Student: The target is the tail terminator from unclassified Caudoviricetes, possibly one domain of it: MWGPEGLTRAAAENLGAALPAAIARLRTKYAVGPDVLPDVAAVYATPRDFAEVGEYPCVMLAAQETTGQLDNRQTGATAEYDEYTLTYRLRAMIFCMGTSYDRTELLTQRITLAVREALLTNKRYGDPESGDGGALDARLLRESYAETTGASGGFLGGSWVEVGVRSTERLYSALPVVPVEAVETVVRPAAASLATEIHPALIGEP

The starting minibinder is: MTKKEIILEILGLLLNLDSKYIKELYEEVKEDPDDLSDEQLRAILNLIKKRFFYYSIVYPDKAKKAKKEFKKLMKEFE

In silico complex, binder last:
């Protein structure tokens, strides 16, 4: 399945693969440990109901908007297709939990930085040229922060990072054409017309 | 207003964000023939706070419109 679902899934897989390295680089760069900048526990390719979130920090991705234009009609050996350059606005929603207002606010900012870097590390992923949910490019559009909220058992922090992800997608106007020569070559060469006394397998002893 | 009434006002405000979950909770609170204890009402309020936080990230435009009145009602509950 491609389109918004396939591209969002590819983006979530790319983010999940890139996050450990991004966090490790940030820990080294700023001389901090996991207690200051923990790992991200889960990345989801769709929004989840809040009751289903059992691990923090986590990230949920969702497609928010798709824009684009027809590039040109293409004619290939097997089919005609229209090719569209699309930009998906994806939102990476970040959820953190901490023990105090200030700690949770800082944790959220640190995880947001890691997510932003991880989202932009690999700009080309999935299957971008087939139209099967791949990316050709990604760019930061905006980054926003939720107000840290006190709740029983701790504090909730959150943010969202919006990225524009470019994809080239194809709409085929017809099914692939089966070559006529291949069909005629298979369809009973002269051996079938000669088969009154000769077994076709023996004739086909080319 | 009573604490129960404040809870119902908050739930009414939030129907635009998640009509199914909020409507079910609203009906459970409204239909309870017994008075909910202060402890029970505070637990419901805490659930609502966590839900609104979630909505502020998932539905930021709708949550922004509700934020001022939500905070006012939260303060009145206290």
């Amino acid at each position: 399945m491609w389109g918004p679902e396939g591209l969002t899934r590819a983006a979530a897989e790319n983010l999940g693969a890139a996050l450990p390295a991004a966090i490790a680089r940030l820990r080294t760069k700023y001389a901090v440990g996991p207690d200051v900048l923990p790992d991200v526990a889960a990345v989801y390719a769709t929004p989840r109901d809040f009751a289903e979130v059992g691990e923090y920090p986590c990230v949920m991705l969702a497609a928010q908007e798709t824009t684009g234009q027809l590039d040109n009609r293409q004619t290939g050996a097997t089919a005609e297709y229209d090719e569209y350059t699309l930009t998906y606005r994806l939102r990476a929603m970040i959820f953190c939990m901490g023990t105090s207002y200030d700690r949770t606010e800082l944790l959220t900012q640190r995880i947001t930085l890691a997510v932003r870097e991880a989202l932009l590390t690999n700009k080309r992923y999935g299957d971008p040229e087939s139209g099967d949910g791949g990316a050709l490019d990604a760019r930061l559009l905006r980054e926003s922060y939720a107000e840290t909220t006190g709740a029983s058992g701790g504090f909730l922090g959150g943010s969202w990072v919006e990225v524009g992800v470019r994809s080239t997608e194809r709409l085929y106007s017809a099914l692939p054409v089966v070559p006529v020569e291949a069909v005629e070559t298979v369809v009973r060469p002269a051996a079938a017309s000669l088969a009154t006394e000769i077994h076709p397998a023996l004739i086909g002893e080319p | 207003m009573t604490k129960k009434e404040i809870i119902l006002e908050i739930l009414g405000l939030l129907l635009n964000l998640d009509s199914k979950y909020i409507k079910e909770l609203y009906e459970e609170v409204k239909e309870d023939p017994d008075d909910l204890s202060d402890e029970q009402l505070r637990a419901i309020l805490n659930l609502i706070k966590k839900r609104f936080f979630y909505y502020s990230i998932v539905y930021p435009d709708k949550a922004k419109k509700a934020k001022k009145e939500f905070k006012k009602l939260m303060k009145e509950f206290e």

Tutor: All structures and binding outcomes here are computed predictions, not measurements.

Student: Round one makes R51Y/Y54F in the binder's third helix. R51 forms a salt bridge with the target's D49, while Y54 touches its R48, F50 and F95 and hydrogen-bonds to the R48 backbone. What happens?

Tutor: The pair is predicted to boost binding and becomes the working design. Y51 hydrogen-bonds to the target's D49 and leans on F50, while F54 gives up the hydrogen bond but reaches M60. Aromatic rings probably suit this largely nonpolar patch, though neither replacement can be credited alone.

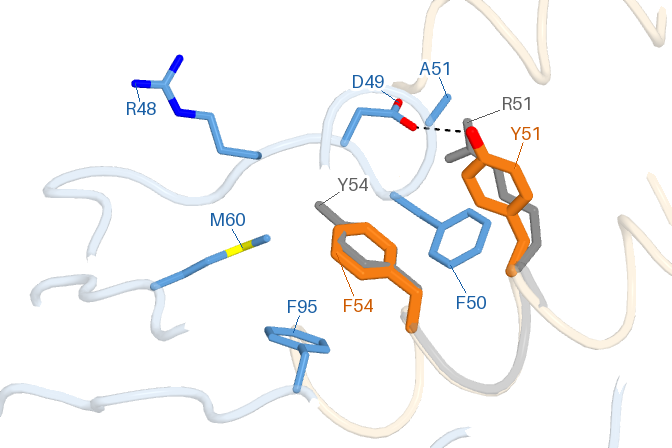
R51Y/Y54F beside target R48, D49, F50, M60 and F95, with old side chains gray, new ones orange and target residues blue. Only one of the repeated predictions is pictured each time, with dashes for its possible hydrogen bonds; only those that persist from model to model count as bonds in the text.

Student: And S19A/F53Q/I57L? S19 hydrogen-bonds to target D49, F53 covers target T149 and L156 through G158, and I57 sits among target M93, F95, A146, G158 and W160.

Tutor: These are predicted to diminish binding sharply. No reliable bound arrangement emerges, so any explanation is tentative, but polar glutamine may fit the hydrophobic surface poorly.

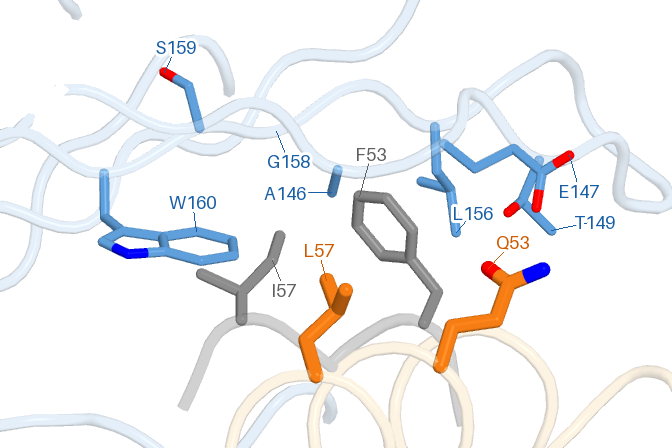
F53Q/I57L, overlaid on the earlier design's pose, near target T149, L156, G158 and W160.

Student: What about S56Q/V58M? S56 grazes the target's A146 and W160; V58 touches its M93 and makes a backbone hydrogen bond to R91.

Tutor: This round is predicted to boost binding, so both are kept. Q56 rests on target A146 and hydrogen-bonds to the E147 backbone, while M58 adds target P47. The longer side chains seem to extend the interface.

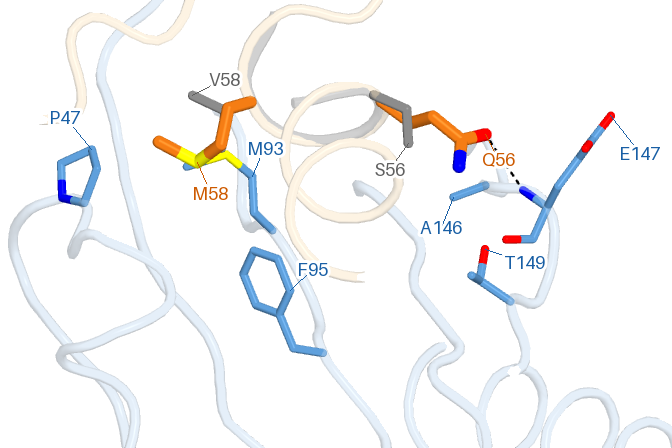
S56Q/V58M near target P47, M93, A146 and E147.

Student: Then comes L47A/Q56V. L47 has no lasting target contact, and Q56 has those just described.

Tutor: The working design stays, as the pair is predicted to diminish binding greatly. V56 only brushes target W160, and its side chain cannot hydrogen-bond to E147. That loss may matter, as may any support L47 gives the binder's fold.

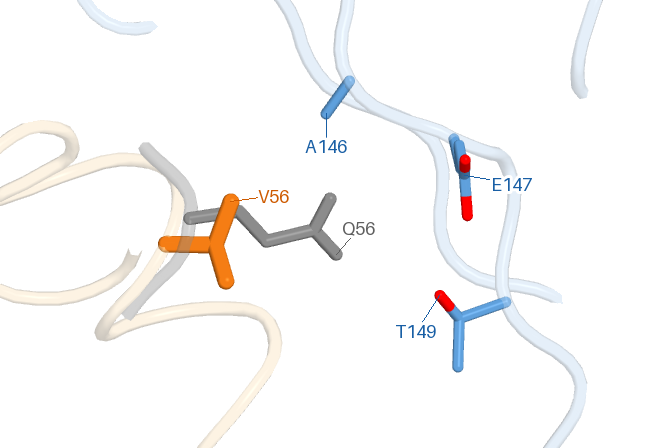
Q56V beside target A146, E147 and T149.

Student: How does F52W/I57V fare? F52 makes no consistent target contact, while I57 occupies the patch around target M93, F95 and W160.

Tutor: It is predicted to diminish binding markedly. W52 also stays clear, and V57 keeps most contacts but loses target A146. That small difference hardly explains so large a drop.

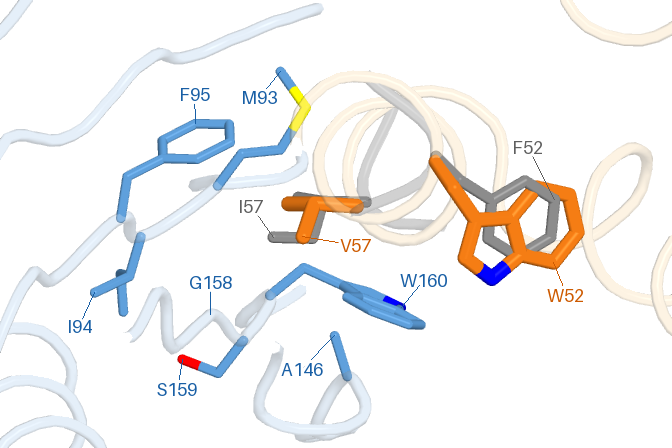
F52W/I57V, with target M93, F95, A146 and W160.

Student: And L47E/F53A? L47 remains off the target, whereas F53 spans its F95, T149 and L156 through G158.

Tutor: Together they are predicted to diminish binding. E47 skims target F50, and A53 retains only T149 and L156. Alanine may cover too little, although the new charge could also contribute.

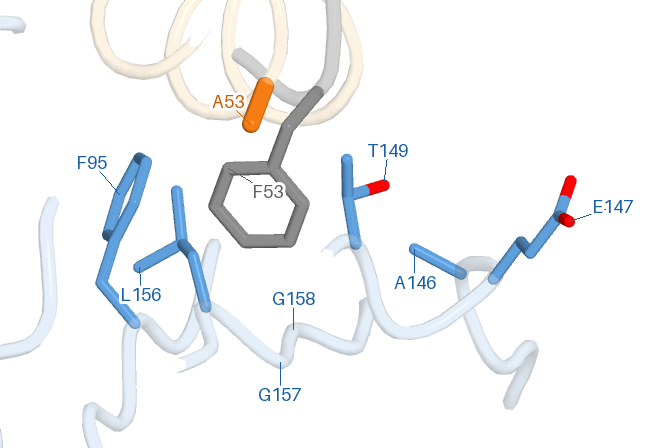
F53A near target F95, T149, L156 and G158.

Student: Suppose the replacements are F52W/F53V, with F52 still clear of the target and F53 on that same surface?

Tutor: That is predicted to boost binding, giving a new working design. V53 touches target T149, L156 and G157, and W52 grazes E147 and T149. The binder's L47 and K49 gain contacts, while its N46 leaves target S152. Perhaps a compact hydrophobic residue lets the helix settle differently. W52 has accompanied both a loss and a gain, so its role is unclear.

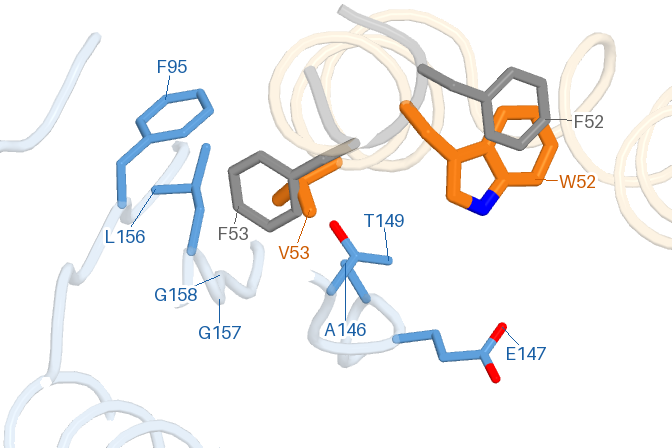
F52W/F53V beside target E147, T149, L156 and G157.

Student: What of Y21A/K50L/P60L? Y21 touches target D49, A51 and E52, hydrogen-bonding to E52. K50 lies along target F50, M97 and L156 and hydrogen-bonds to the G154 backbone. P60 meets target R91 and W160.

Tutor: The trio is predicted to diminish binding steeply. A21 scarcely reaches target D49, L50 loses the G154 bond and M97 while gaining A151, and L60 loses R91. Any of these losses could be responsible.

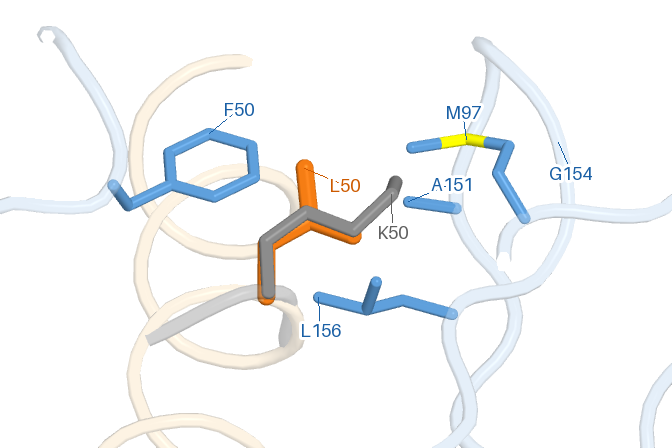
K50L among target F50, M97, A151, G154 and L156.

Student: And K49R/I57V/K71R? K49 touches target T149 and G150, with a backbone hydrogen bond to T149. I57 holds its patch, and K71, in the fourth helix, forms a salt bridge with target E147.

Tutor: All three enter the working design, since they are predicted to boost binding. R49 keeps the backbone bond, R71 keeps the bridge, and V57 again loses target A146. The contacts do not explain the gain. Since I57V earlier accompanied a loss, its effect may depend on neighbors such as the binder's V53.

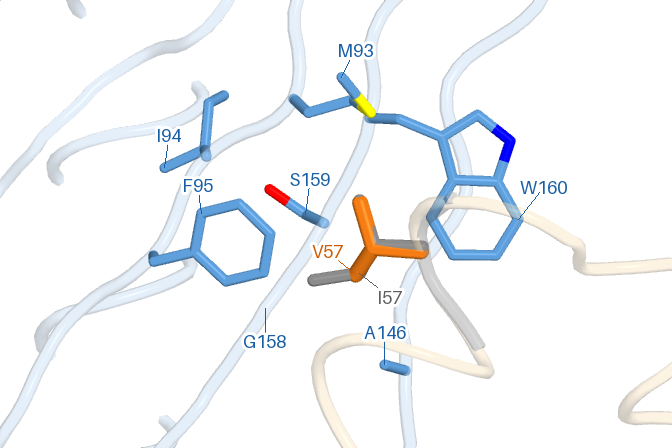
I57V against target M93, F95, A146, G158 and W160.

Student: Next is R49D/V57S. R49 touches target G150 and bonds to T149; V57 contacts target M93, F95, G158 and W160.

Tutor: These are predicted to diminish binding heavily. D49 on the binder keeps the backbone bond, but S57 loses target G158. A hydroxyl in hydrophobic surroundings is probably costly, and the charge reversal may add to that.

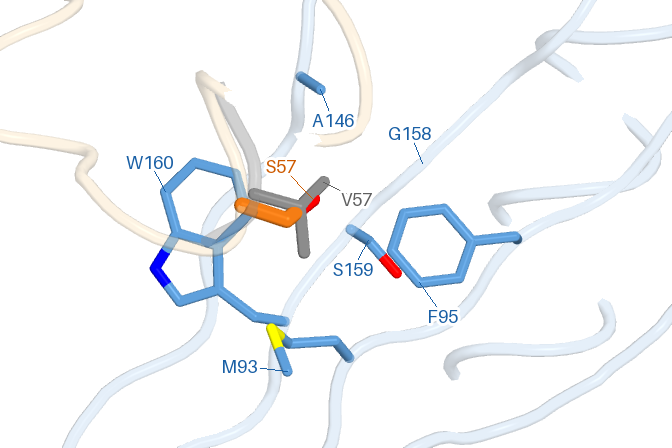
V57S near target M93, F95, G158 and W160.

Student: How about Y51K/V57A? Y51 hydrogen-bonds to target D49 and touches F50, and V57 sits as before.

Tutor: Despite a salt bridge from K51 to target D49, this is predicted to diminish binding severely. Like serine, A57 misses target G158, suggesting that the position needs more bulk, though losing the tyrosine ring may also count.

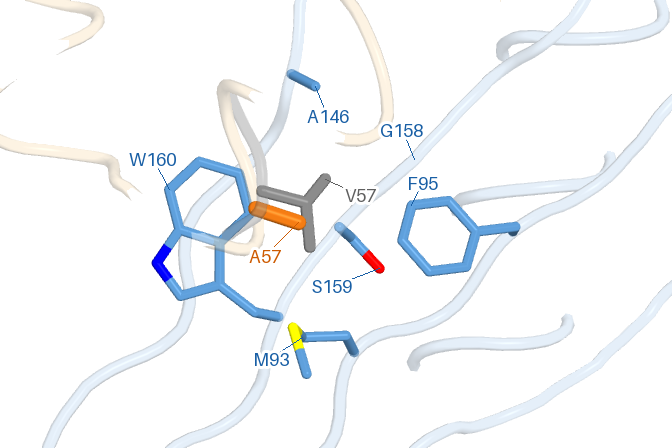
V57A near target M93, F95, G158 and W160.

Student: And K20N/P60L? K20 just brushes target D49, while P60 rests against target R91 and W160.

Tutor: They are predicted to diminish binding drastically, leaving no dependable model of the complex. Both rounds containing P60L fare badly, so proline may help shape the start of the fourth helix, but it is never replaced alone.

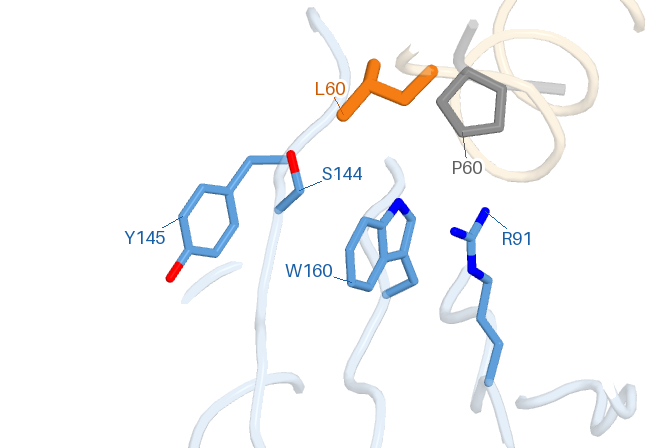
P60L beside target R91 and W160.

Student: What does Y51A/E69T do? Y51 engages target D49 and F50; E69 has no regular target contact.

Tutor: It is predicted to diminish binding. A51 still touches target F50 but loses D49, while T69 stays off the interface. The missing ring and hydrogen bond are the likelier cause.

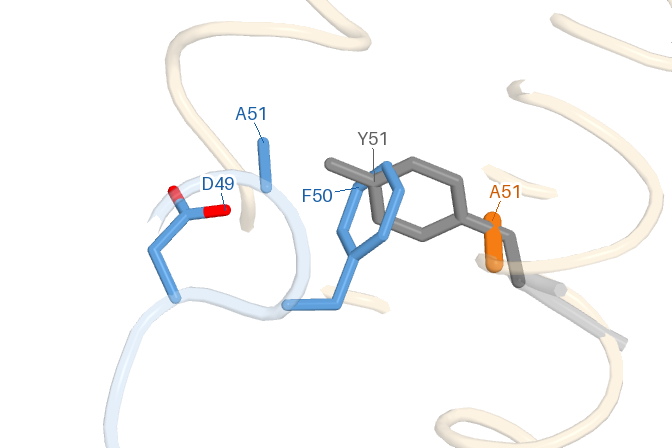
Y51A near target D49, F50 and A51.

Student: And R49Y/V53A? R49 lies at target T149 and G150, and V53 now touches target F95, T149, L156 and G157.

Tutor: This too is predicted to diminish binding. Y49 adds target A151, but A53's side chain touches only L156. As in the earlier round with A53, alanine seems too small.

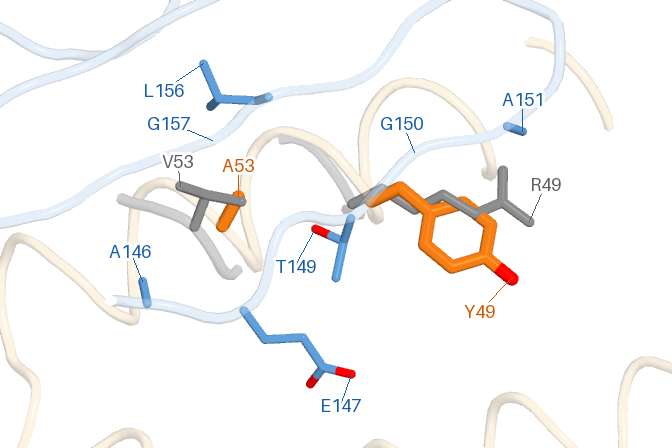
R49Y/V53A near target T149, G150, A151 and L156.

Student: What about K20Y/R49Q, with K20 grazing target D49 and R49 still at target T149 and G150?

Tutor: It is predicted to leave binding about the same, so the working design stands. Y20 has no lasting contact, while Q49 keeps the T149 bond and adds one to the target's G150 backbone. Neither positive charge appears essential.

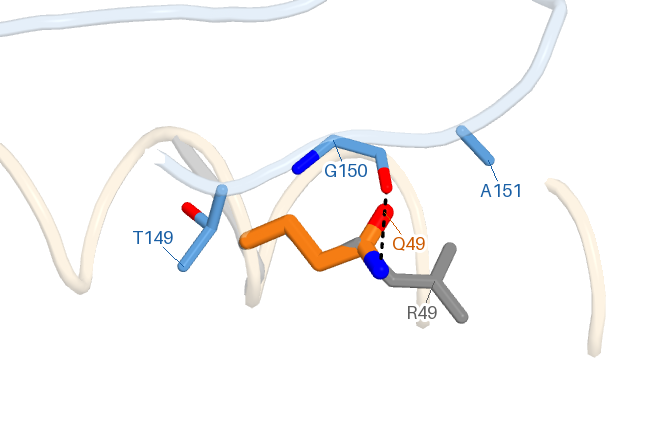
R49Q beside target T149, G150 and A151.

Student: Which design is best overall?

Tutor: The one carrying K49R/R51Y/F52W/F53V/Y54F/S56Q/I57V/V58M/K71R, which together are predicted to boost binding greatly over the start, with a confidently modelled interface: MTKKEIILEILGLLLNLDSKYIKELYEEVKEDPDDLSDEQLRAILNLIRKYWVFYQVMYPDKAKKAKKEFRKLMKEFE

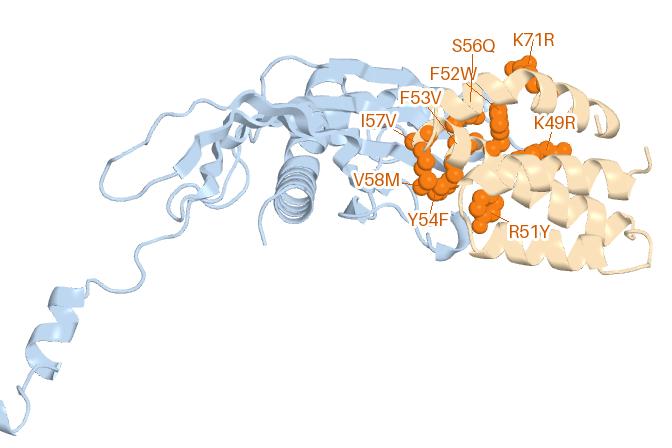
The final complex, with the target pale blue, the binder pale orange and side chains that differ from the start as orange spheres.

Student: So what does this target want?

Tutor: The predictions favor a helix laying hydrophobic V53, F54, V57 and M58 across the target's strands at M93, F95, L156 and W160. Around that core, they favor the binder's Y21 and Y51 near target D49, K50 reaching the G154 backbone, Q56 and R71 engaging E147, and P60 against R91 and W160. Binder position 49, which bonds through its backbone, appears to accept arginine or glutamine.

They disfavor alanine or polar residues at binder positions 53 and 57, losing the ring at 51, and leucine at 60. Because replacements always come in groups, each preference remains an inference.